# Designing an antibody against a DUF1573 domain: a residue-by-residue account

The target is a DUF1573 domain-containing protein from Peterkaempfera, and the sequence shown may be one domain of it. The binder is an antibody Fv, a heavy-chain variable domain paired with a light-chain one. Residues are numbered sequentially along each chain as shown, not by an antibody scheme.

Target sequence: MQGRGNAVKDVELSGVPEDTAHGHPAATVKITNHTDRSASYAVQVDFEDSSGKTVETTVTALRNLGPGQTATLLTFGEKPAAAPTTPKIAKAQRD

Starting antibody sequence: VH: QVQLVQSGAEVKKPGSSVKVSCKVSGGFVRALDVNWVRQAPGQGLEWMGRIEFYYGMANYAQKFQGRVTITADESTSTAYMELSSLRSEDTAVYYCARPPTGLVPDIWGQGTMVTVSS VL: DIQMTQSPSSLSASVGDRVTITCQASQDVDDDVNWYQHKPGKAPNLLISDASKLQTGVPSRFSGSGSGTHFTFTISSLQPEDIATYYCQHYDIGLGSTFGQGTKLEIK

Structure prediction before any mutation:
Amino acid sequence: MQGRGNAVKDVELSGVPEDTAHGHPAATVKITNHTDRSASYAVQVDFEDSSGKTVETTVTALRNLGPGQTATLLTFGEKPAAAPTTPKIAKAQRD
Amino acid sequence: QVQLVQSGAEVKKPGSSVKVSCKVSGGFVRALDVNWVRQAPGQGLEWMGRIEFYYGMANYAQKFQGRVTITADESTSTAYMELSSLRSEDTAVYYCARPPTGLVPDIWGQGTMVTVSS
Amino acid sequence: DIQMTQSPSSLSASVGDRVTITCQASQDVDDDVNWYQHKPGKAPNLLISDASKLQTGVPSRFSGSGSGTHFTFTISSLQPEDIATYYCQHYDIGLGSTFGQGTKLEIK
């Protein structure tokens, strides 16, 4: 396999409690390895405002997730957000 | 605004270890990755590894696996890079850096000179 | 690890010249390539991200293009302050990175 495979279908985003996010864009990144081999994951999350404009982008990564296993990671934007943002998967790669 | 301030220059003997600190100020450290890059005299830039503050999870370049340890302390907003079994070819300027994430600009520490000599 | 091979290793050009530097990746890296400027005594400075995305505050004479394995960095009209060593860098989103060996640019 040349390079990393597209892994968007292995990734699910959800929210983060405010007492953890402290007013910053934040998302819970749930990764399930649907393959039969251990894999490492990298996920880029874009945080969009109400108009669909990206106001911040984050990257998180996980090494050596076993076959069929699920892991949960939190990712945080560096700048506080004046209004709620919606996280979107911009890119997800598995290798 | 985010700033990265590194510990001062060090002179080390072969076979010893060095630990360089990188203090982050003015930012939300849960959101930050810190990367370590070095440059030996007359050589190019060399990526060593990175760490994220929230989980403390690190990744290393294959060349340094087994000799480098990168850690982070969220309570002091400080990342550390420790390189063991030093050799003369480890003489270099060591940088910590926060890579850009979307609209957030690239930021580098001032560099730390580590000299390894007998 | 992915290898990044830069060409040329050094380059001497006059103010106003168009300067081109190339970088070859050992395998397909999509557009995950950055370009840095590094001046003596200073930290590296990111100019281009994701092959072609000009960073805020970077003059428009700098540009980048490419995808897959072949990448090009261009200075459309060389200025005296552009004396530096330039590096391409592949990054693996959150997992790792490799720099090219660098191109030393001098002004004649």
């Amino acid at each position: 396999m040349q390079g990393r495979g597209n892994a968007v279908k292995d990734v699910e985003l959800s929210g983060v409690p405010e007492d953890t996010a402290h007013g910053h864009p934040a998302a819970t990144v749930k990764i399930t390895n649907h393959t039969d081999r251990s894999a490492s994951y990298a996920v880029q999350v874009d945080f969009e405002d109400s108009s669909g404009k990206t106001v911040e982008t984050t990257v998180t990564a996980l090494r050596n997730l076993g076959p069929g296993q699920t892991a949960t990671l939190l990712t945080f934007g560096e700048k506080p957000a004046a209004a709620p943002t919606t996280p979107k998967i911009a890119k997800a790669q598995r290798d | 605004q985010v700033q990265l301030v590194q510990s001062g220059a060090e002179v080390k003997k072969p076979g010893s270890s060095v630990k360089v600190s990188c203090k982050v100020s003015g930012g939300f450290v849960r959101a930050l990755d810190v990367n370590w890059v070095r440059q030996a005299p007359g050589q190019g830039l060399e990526w060593m590894g990175r760490i994220e503050f929230y989980y403390g999870m690190a990744n290393y370049a294959q060349k340094f696996q087994g000799r480098v340890t990168i850690t982070a302390d969220e309570s002091t907003s400080t990342a550390y890079m420790e390189l063991s079994s030093l050799r003369s070819e480890d003489t270099a300027v060591y940088y910590c850096a926060r890579p850009p994430t979307g609209l957030v600009p690239d930021i580098w520490g001032q560099g730390t000179m580590v000299t390894v000599s007998s | 690890d992915i290898q990044m091979t830069q060409s040329p290793s050094s380059l001497s050009a006059s103010v106003g010249d168009r300067v081109t530097i190339t970088c070859q990746a050992s395998q397909d890296v999509d557009d995950d390539v950055n370009w840095y400027q590094h001046k003596p005594g200073k930290a590296p400075n990111l100019l281009i991200s994701d092959a072609s995305k000009l960073q805020t505050g970077v003059p428009s004479r700098f540009s980048g293009s490419g995808s897959g394995t072949h990448f090009t960095f261009t200075i459309s009209s060389l200025q005296p302050e552009d004396i530096a060593t330039y590096y391409c860098q592949h990054y693996d989103i959150g997992l790792g990175s490799t720099f090219g060996q660098g191109t030393k640019l001098e002004i004649k």

The structures and binding outcomes described here all come from computation; none has been measured.

The site combines strands and loops. Target strand residues A42, V55, V59, A61, L73, L74 and F76 offer a largely nonpolar surface. Charge sits around it: K91 on a strand, and R4 and E78 in loops.

In the starting model, the heavy chain covers much of the nonpolar surface. F28 and A31 in CDR-H1 meet target F76, while Y54 and Y55 in CDR-H2 lie against L74. In CDR-H3, R98 forms a salt bridge with target E78, and L103 touches V55. On the light chain, D31 and D32 both pair with target K91, D92 pairs with R4, and I93 and L95 rest on nonpolar residues including A42.

Each trial below is compared with the parent sequence, meaning the best design so far. A mutation joins the parent only if it ranks higher.

## 1. Light-chain D32G

Trial 1 replaces light-chain D32 with glycine, and the variant ranks level with the parent sequence, which stays unchanged. D32 sits in CDR-L1, where its acidic side chain forms a salt bridge with target K91. Glycine has no side chain to replace that interaction, and G32 makes no lasting contact with the target. The neighboring light-chain D31 also pairs with K91 in the parent, so one acid may be enough to hold most of the benefit of this charge pairing.

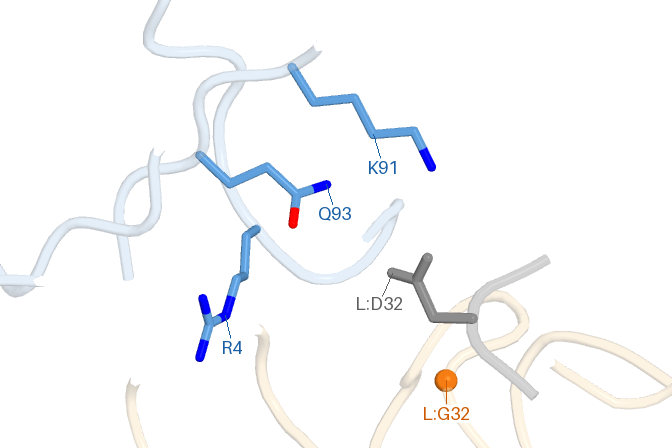
Close-up of light-chain D32G, with the old side chain in gray, the new one in orange and target residues R4, K91 and Q93 in blue. Throughout, dashed lines are the polar contacts of just the one model drawn; only those that persist from model to model count as bonds in the text.

## 2. Heavy-chain E52F

Trial 2 changes heavy-chain E52 to phenylalanine, and predicted binding is weaker. The parent sequence is kept. E52 lies in CDR-H2 but has no lasting contact with the target, so the mutation removes no direct interaction. It exchanges a charged side chain for a large aromatic one, and the model does not settle on a reliable placement for the variant. Without one, the contacts cannot explain the drop.

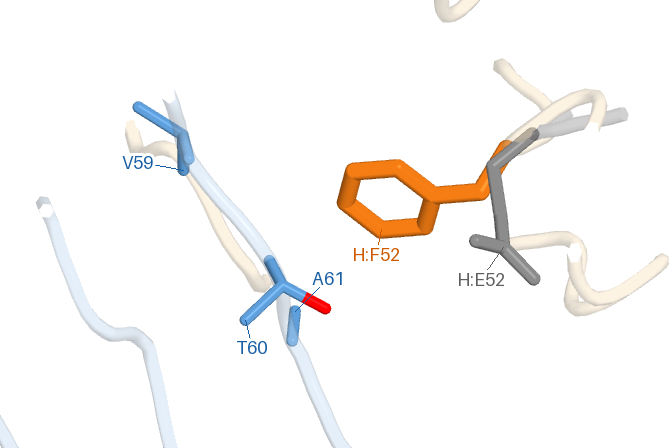
Close-up of heavy-chain E52F, laid onto the earlier design's pose, with target residues V59, T60 and A61.

## 3. Heavy-chain F28I

Trial 3 puts isoleucine in place of heavy-chain F28, and the variant ranks far lower, so the parent sequence stands. In the parent, this CDR-H1 phenylalanine lies against target H22, H24 and F76, an aromatic side chain among aromatic neighbors. Isoleucine is still nonpolar but has no ring. The complex is not modelled with confidence, so no new contacts can be read. Losing the aromatic ring is a plausible reason for the large fall.

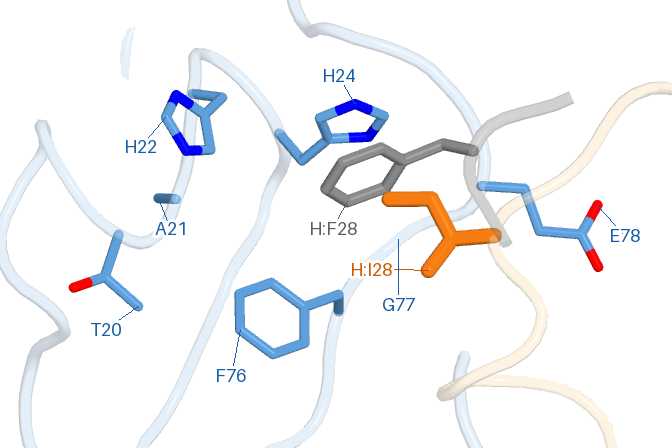
Close-up of heavy-chain F28I, with target residues T20, A21, H22, H24, F76, G77 and E78.

## 4. Heavy-chain Y54I

Trial 4 swaps heavy-chain Y54 for isoleucine, and the mutation is predicted to boost binding. It is carried forward into the parent sequence. Y54 sits in CDR-H2 against target L74 and F76, and I54 keeps both contacts. Elsewhere, heavy-chain M57 now reaches target R63. Other contacts disappear: F28 with H22, A31 with G77, and the hydrogen bond from the R30 side chain to the backbone of T20.

The contact changes therefore do not add up to an obvious gain. One possible reason is that a purely aliphatic side chain suits the nonpolar L74 and F76 better than tyrosine, which carries a polar hydroxyl.

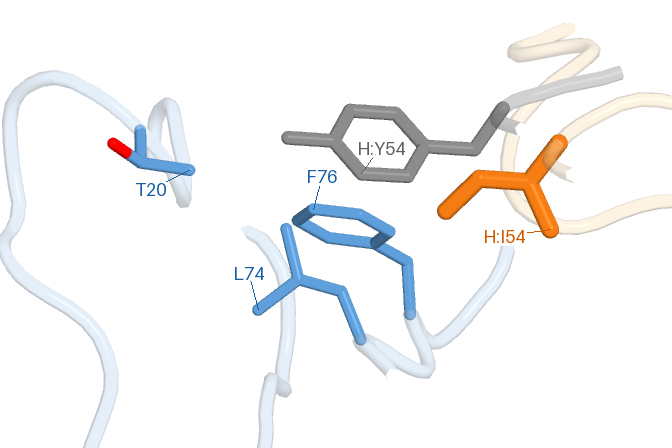
Close-up of heavy-chain Y54I, with target residues T20, L74 and F76.

## 5. Light-chain L95F

Trial 5 enlarges light-chain L95 to phenylalanine, and the result is a tie with the parent sequence, which remains as it was. In the current parent model, this CDR-L3 leucine makes only marginal contact with target R4. F95 reaches much further, touching target R4, S40, Y41, A42 and D95. Those added contacts bring no predicted gain. Several involve polar or charged residues, which may offer an aromatic ring little advantage.

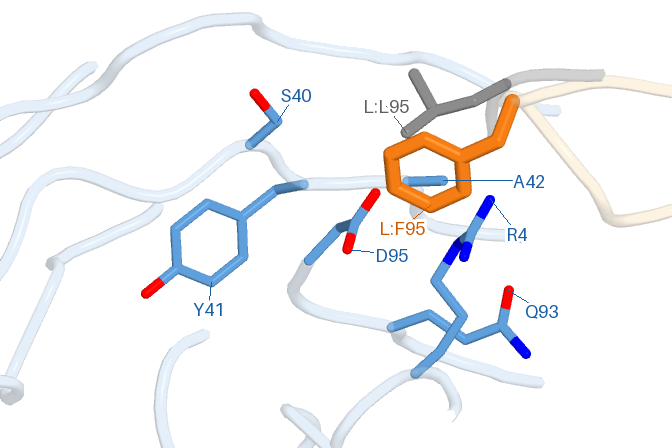
Close-up of light-chain L95F, with target residues R4, S40, Y41, A42, Q93 and D95.

## 6. Heavy-chain A31I

Trial 6 turns heavy-chain A31 into isoleucine, and predicted binding is far weaker. The parent sequence does not change. A31 is a small CDR-H1 residue resting on target F76 and E78. Isoleucine stays nonpolar but is considerably bulkier, and the model gives no dependable placement for the variant. The likeliest reading is that the added bulk is poorly tolerated here, though no modelled contact shows this directly.

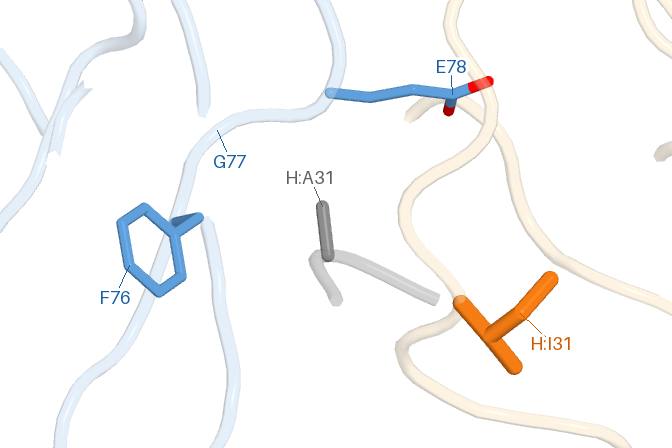
Close-up of heavy-chain A31I, laid onto the earlier design's pose, with target residues F76, G77 and E78.

## 7. Heavy-chain A58F

Trial 7 replaces heavy-chain A58 with phenylalanine, and the variant ranks far lower, leaving the parent sequence in place. A58 belongs to CDR-H2, and its backbone hydrogen-bonds to target R63. F58 keeps that bond and adds side-chain contact with the same arginine. In exchange, heavy-chain I54 loses its contact with target L74. The larger side chain may disturb the neighboring nonpolar contact, at a cost its own contact with R63 does not repay.

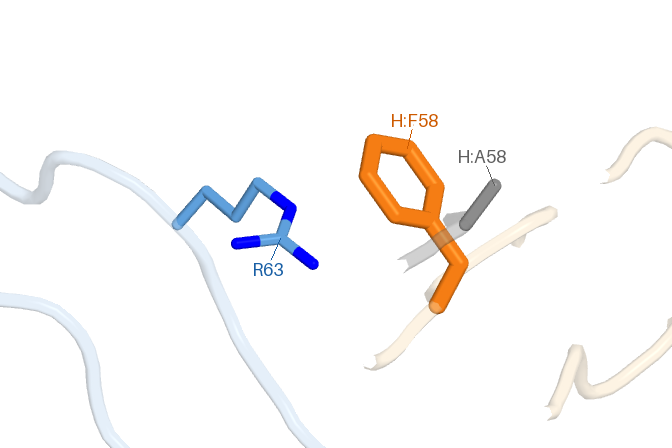
Close-up of heavy-chain A58F, with target residue R63.

## 8. Heavy-chain G102K

Trial 8 introduces lysine at heavy-chain G102, and the variant ranks higher than the parent sequence. The mutation is carried forward, alongside Y54I. G102 in CDR-H3 has no lasting target contact, and K102 itself comes only marginally close to target Q44. The clearer change is next door, where heavy-chain L103 gains contacts with target T54 and E56.

There are costs too. The A58 backbone hydrogen bond to R63 is lost, and light-chain D92 now sits near target D95, which has the same charge. The contacts do not settle the cause, but a positive charge may suit a region that includes the acidic E56.

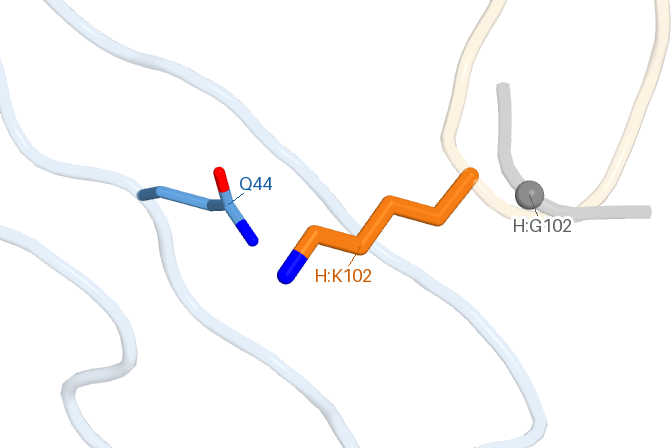
Close-up of heavy-chain G102K, with the old binder laid onto the new pose and target residue Q44 shown.

## 9. Heavy-chain A31S

Trial 9 returns to heavy-chain A31, this time with serine, and the mutation is predicted to diminish binding. The parent sequence is retained. A31 now touches target F76, G77 and E78, whereas S31 keeps only F76. Heavy-chain L32 also loses its contact with E78. Serine is only slightly larger than alanine, but its hydroxyl is polar, which may be a poor match for the aromatic F76.

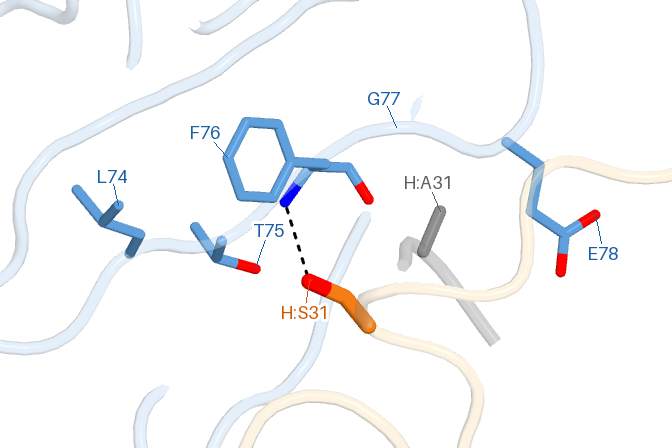
Close-up of heavy-chain A31S, with target residues L74, T75, F76, G77 and E78.

## 10. Heavy-chain F28L

Trial 10 tests leucine at heavy-chain F28, and predicted binding is weaker, so the parent sequence holds. L28 keeps the contacts F28 makes with target H24 and F76. Heavy-chain K102 even gains a salt bridge with target D46. The contact list alone would not predict a loss. As with isoleucine at this position, what disappears is the aromatic ring, which may matter beside a histidine and a phenylalanine.

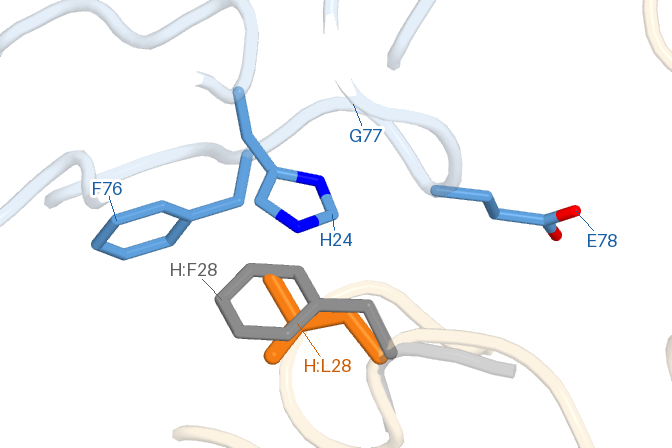
Close-up of heavy-chain F28L, with target residues H24, F76, G77 and E78.

## 11. Light-chain D32E

Trial 11 lengthens light-chain D32 to glutamate, and the mutation is predicted to boost binding. It joins Y54I and G102K in the parent sequence. The salt bridge with target K91 is kept, so the charge pairing is the same in kind. Around it, the heavy-chain A58 backbone again hydrogen-bonds to R63, light-chain L95 gains contact with target V59, and light-chain D92 no longer sits close to the like-charged D95. The longer acidic side chain may serve K91 better than aspartate does, although the changes elsewhere could contribute as well.

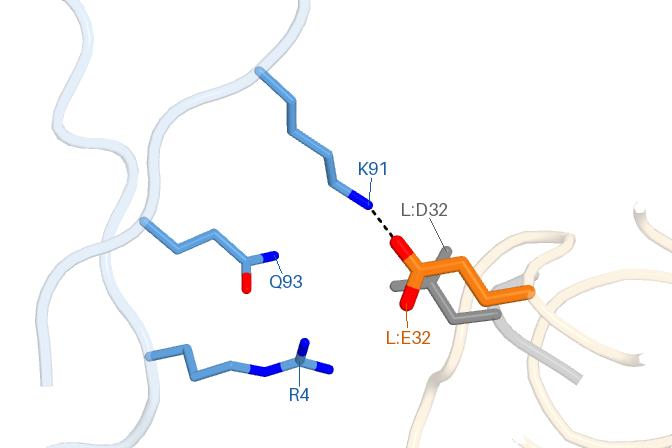
Close-up of light-chain D32E, with target residues R4, K91 and Q93.

## 12. Heavy-chain E52F

Trial 12 repeats heavy-chain E52F in the current parent sequence, and the variant ranks far lower. The mutation is not kept. This time F52 has a modelled position, against target V59 and A61, where E52 has no lasting contact. On the light chain, I93 gains V43 but loses Q93, and L95 loses V59. New nonpolar contact at F52 thus comes with losses elsewhere. The large aromatic side chain may displace better interactions, but the contacts do not fully account for so large a drop.

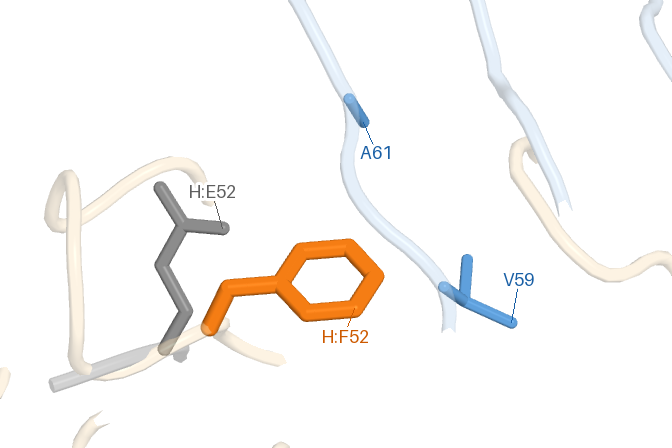
Close-up of heavy-chain E52F, with target residues V59 and A61.

## 13. Heavy-chain V104R

Trial 13 exchanges heavy-chain V104 for arginine, and predicted binding is essentially unchanged, so the parent sequence stays. V104, in CDR-H3, has no lasting contact in the current model. R104 forms a salt bridge with target E56 and touches E78 and K79, while light-chain L95 loses V59. Because K79 is also positively charged, repulsion there may cancel much of what the new salt bridge offers.

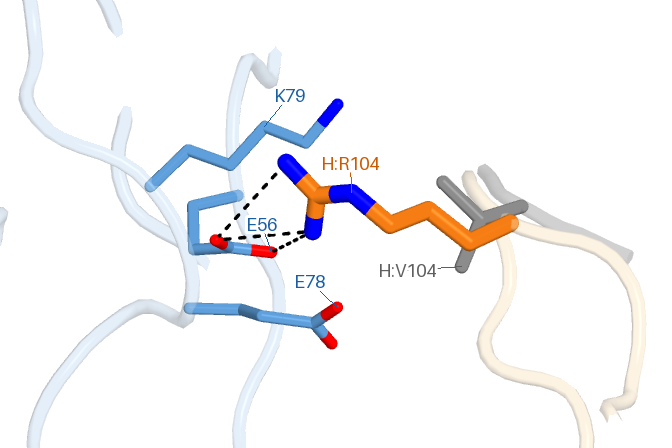
Close-up of heavy-chain V104R, with target residues E56, E78 and K79.

## 14. Heavy-chain K102L

Trial 14 converts heavy-chain K102 to leucine, and predicted binding is far weaker. The parent sequence keeps its lysine. L102 makes more direct contact than K102, touching target T54, V55 and E56 where lysine only brushes Q44. However, L103 loses T54, and the A58 backbone hydrogen bond to R63 disappears. The result fits the idea that positive charge matters at this position more than nonpolar contact.

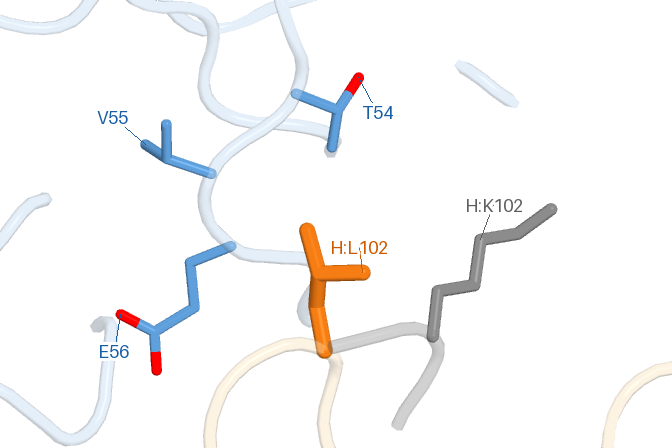
Close-up of heavy-chain K102L, with the old binder laid onto the new pose and target residues T54, V55 and E56 shown.

## 15. Heavy-chain N59R

Trial 15 places arginine at heavy-chain N59, and the variant ranks lower than the parent sequence, which is unchanged. N59, in CDR-H2, only grazes target R63. R59 makes fuller contact with that residue, but both side chains are positively charged. Heavy-chain M57 also loses target A61, and light-chain L95 loses V59. Repulsion between the two arginines is a reasonable explanation.

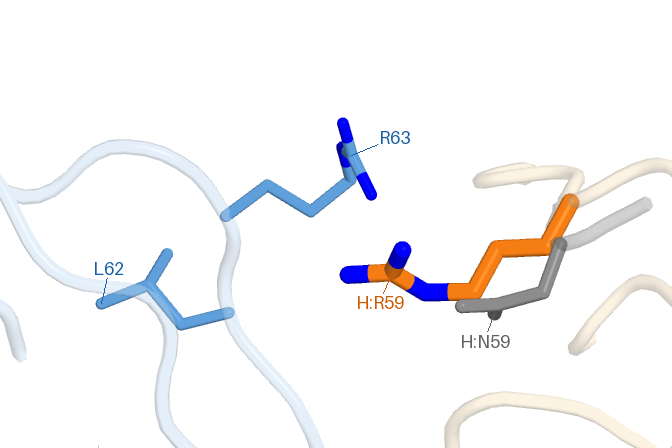
Close-up of heavy-chain N59R, with target residues L62 and R63.

## 16. Heavy-chain T101N

Trial 16 replaces heavy-chain T101 with asparagine, and the variant ranks about equal to the parent sequence, so the mutation is not adopted. T101 in CDR-H3 has only slight contact with target T57. The N101 side chain makes a hydrogen bond to the backbone of T57 and touches the residue more fully. One polar side chain replaces another, and the added bond yields no predicted advantage; the contacts do not show why.

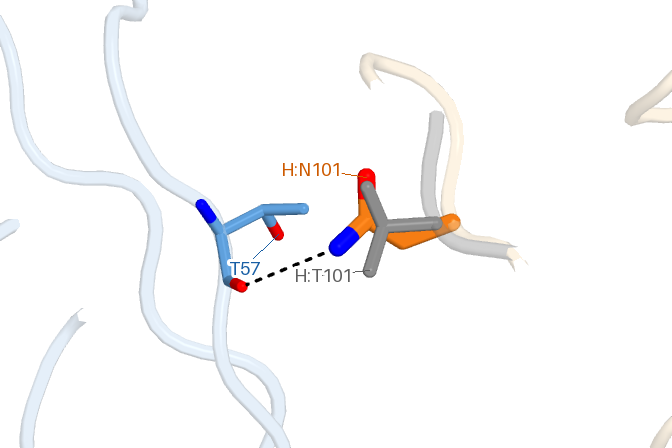
Close-up of heavy-chain T101N, with target residue T57.

## The final design

The overall best design carries heavy-chain Y54I and G102K with light-chain D32E. It ranks far higher than the starting antibody, and its interface is modelled with confidence.

Final antibody sequence: VH: QVQLVQSGAEVKKPGSSVKVSCKVSGGFVRALDVNWVRQAPGQGLEWMGRIEFIYGMANYAQKFQGRVTITADESTSTAYMELSSLRSEDTAVYYCARPPTKLVPDIWGQGTMVTVSS VL: DIQMTQSPSSLSASVGDRVTITCQASQDVDDEVNWYQHKPGKAPNLLISDASKLQTGVPSRFSGSGSGTHFTFTISSLQPEDIATYYCQHYDIGLGSTFGQGTKLEIK

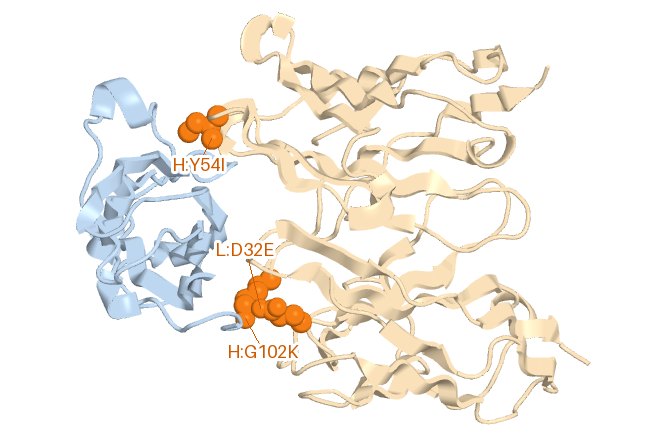
The whole final complex, with the target in pale blue, the binder in pale orange and the side chains that differ from the start as orange spheres.

## What this target wants from a binder

The predictions favor a heavy chain that meets the nonpolar strand surface with side chains of the right size and character. At position 28, they favor phenylalanine beside target H24 and F76; both aliphatic replacements rank lower. At position 31, they favor alanine, since both a bulkier nonpolar residue and a small polar one do worse. At position 54, isoleucine is preferred to tyrosine against L74 and F76.

Charge needs matching to its surroundings. At light-chain position 32, an acid facing K91 is useful, with glutamate ahead of aspartate, though the tie with glycine in the starting background suggests the site is forgiving. At heavy-chain position 102, lysine outranks both glycine and leucine despite touching little, so its benefit is likely electrostatic but not proven by the contacts. Adding positive charge near R63 or K79 is less promising: it accompanies a loss at position 59 and no gain at position 104.

More contact is not a reliable guide. Phenylalanine at heavy-chain positions 52 and 58 is best avoided, and the extra contacts at light-chain position 95 and heavy-chain position 101 bring no predicted gain.

Other residues also carry the final modelled interface: heavy-chain R98 pairs with E78, L103 touches T54, V55 and E56, and light-chain D92 pairs with R4 while I93 covers A42 and V59. None of these was mutated, so keeping them is a sensible default rather than a tested rule.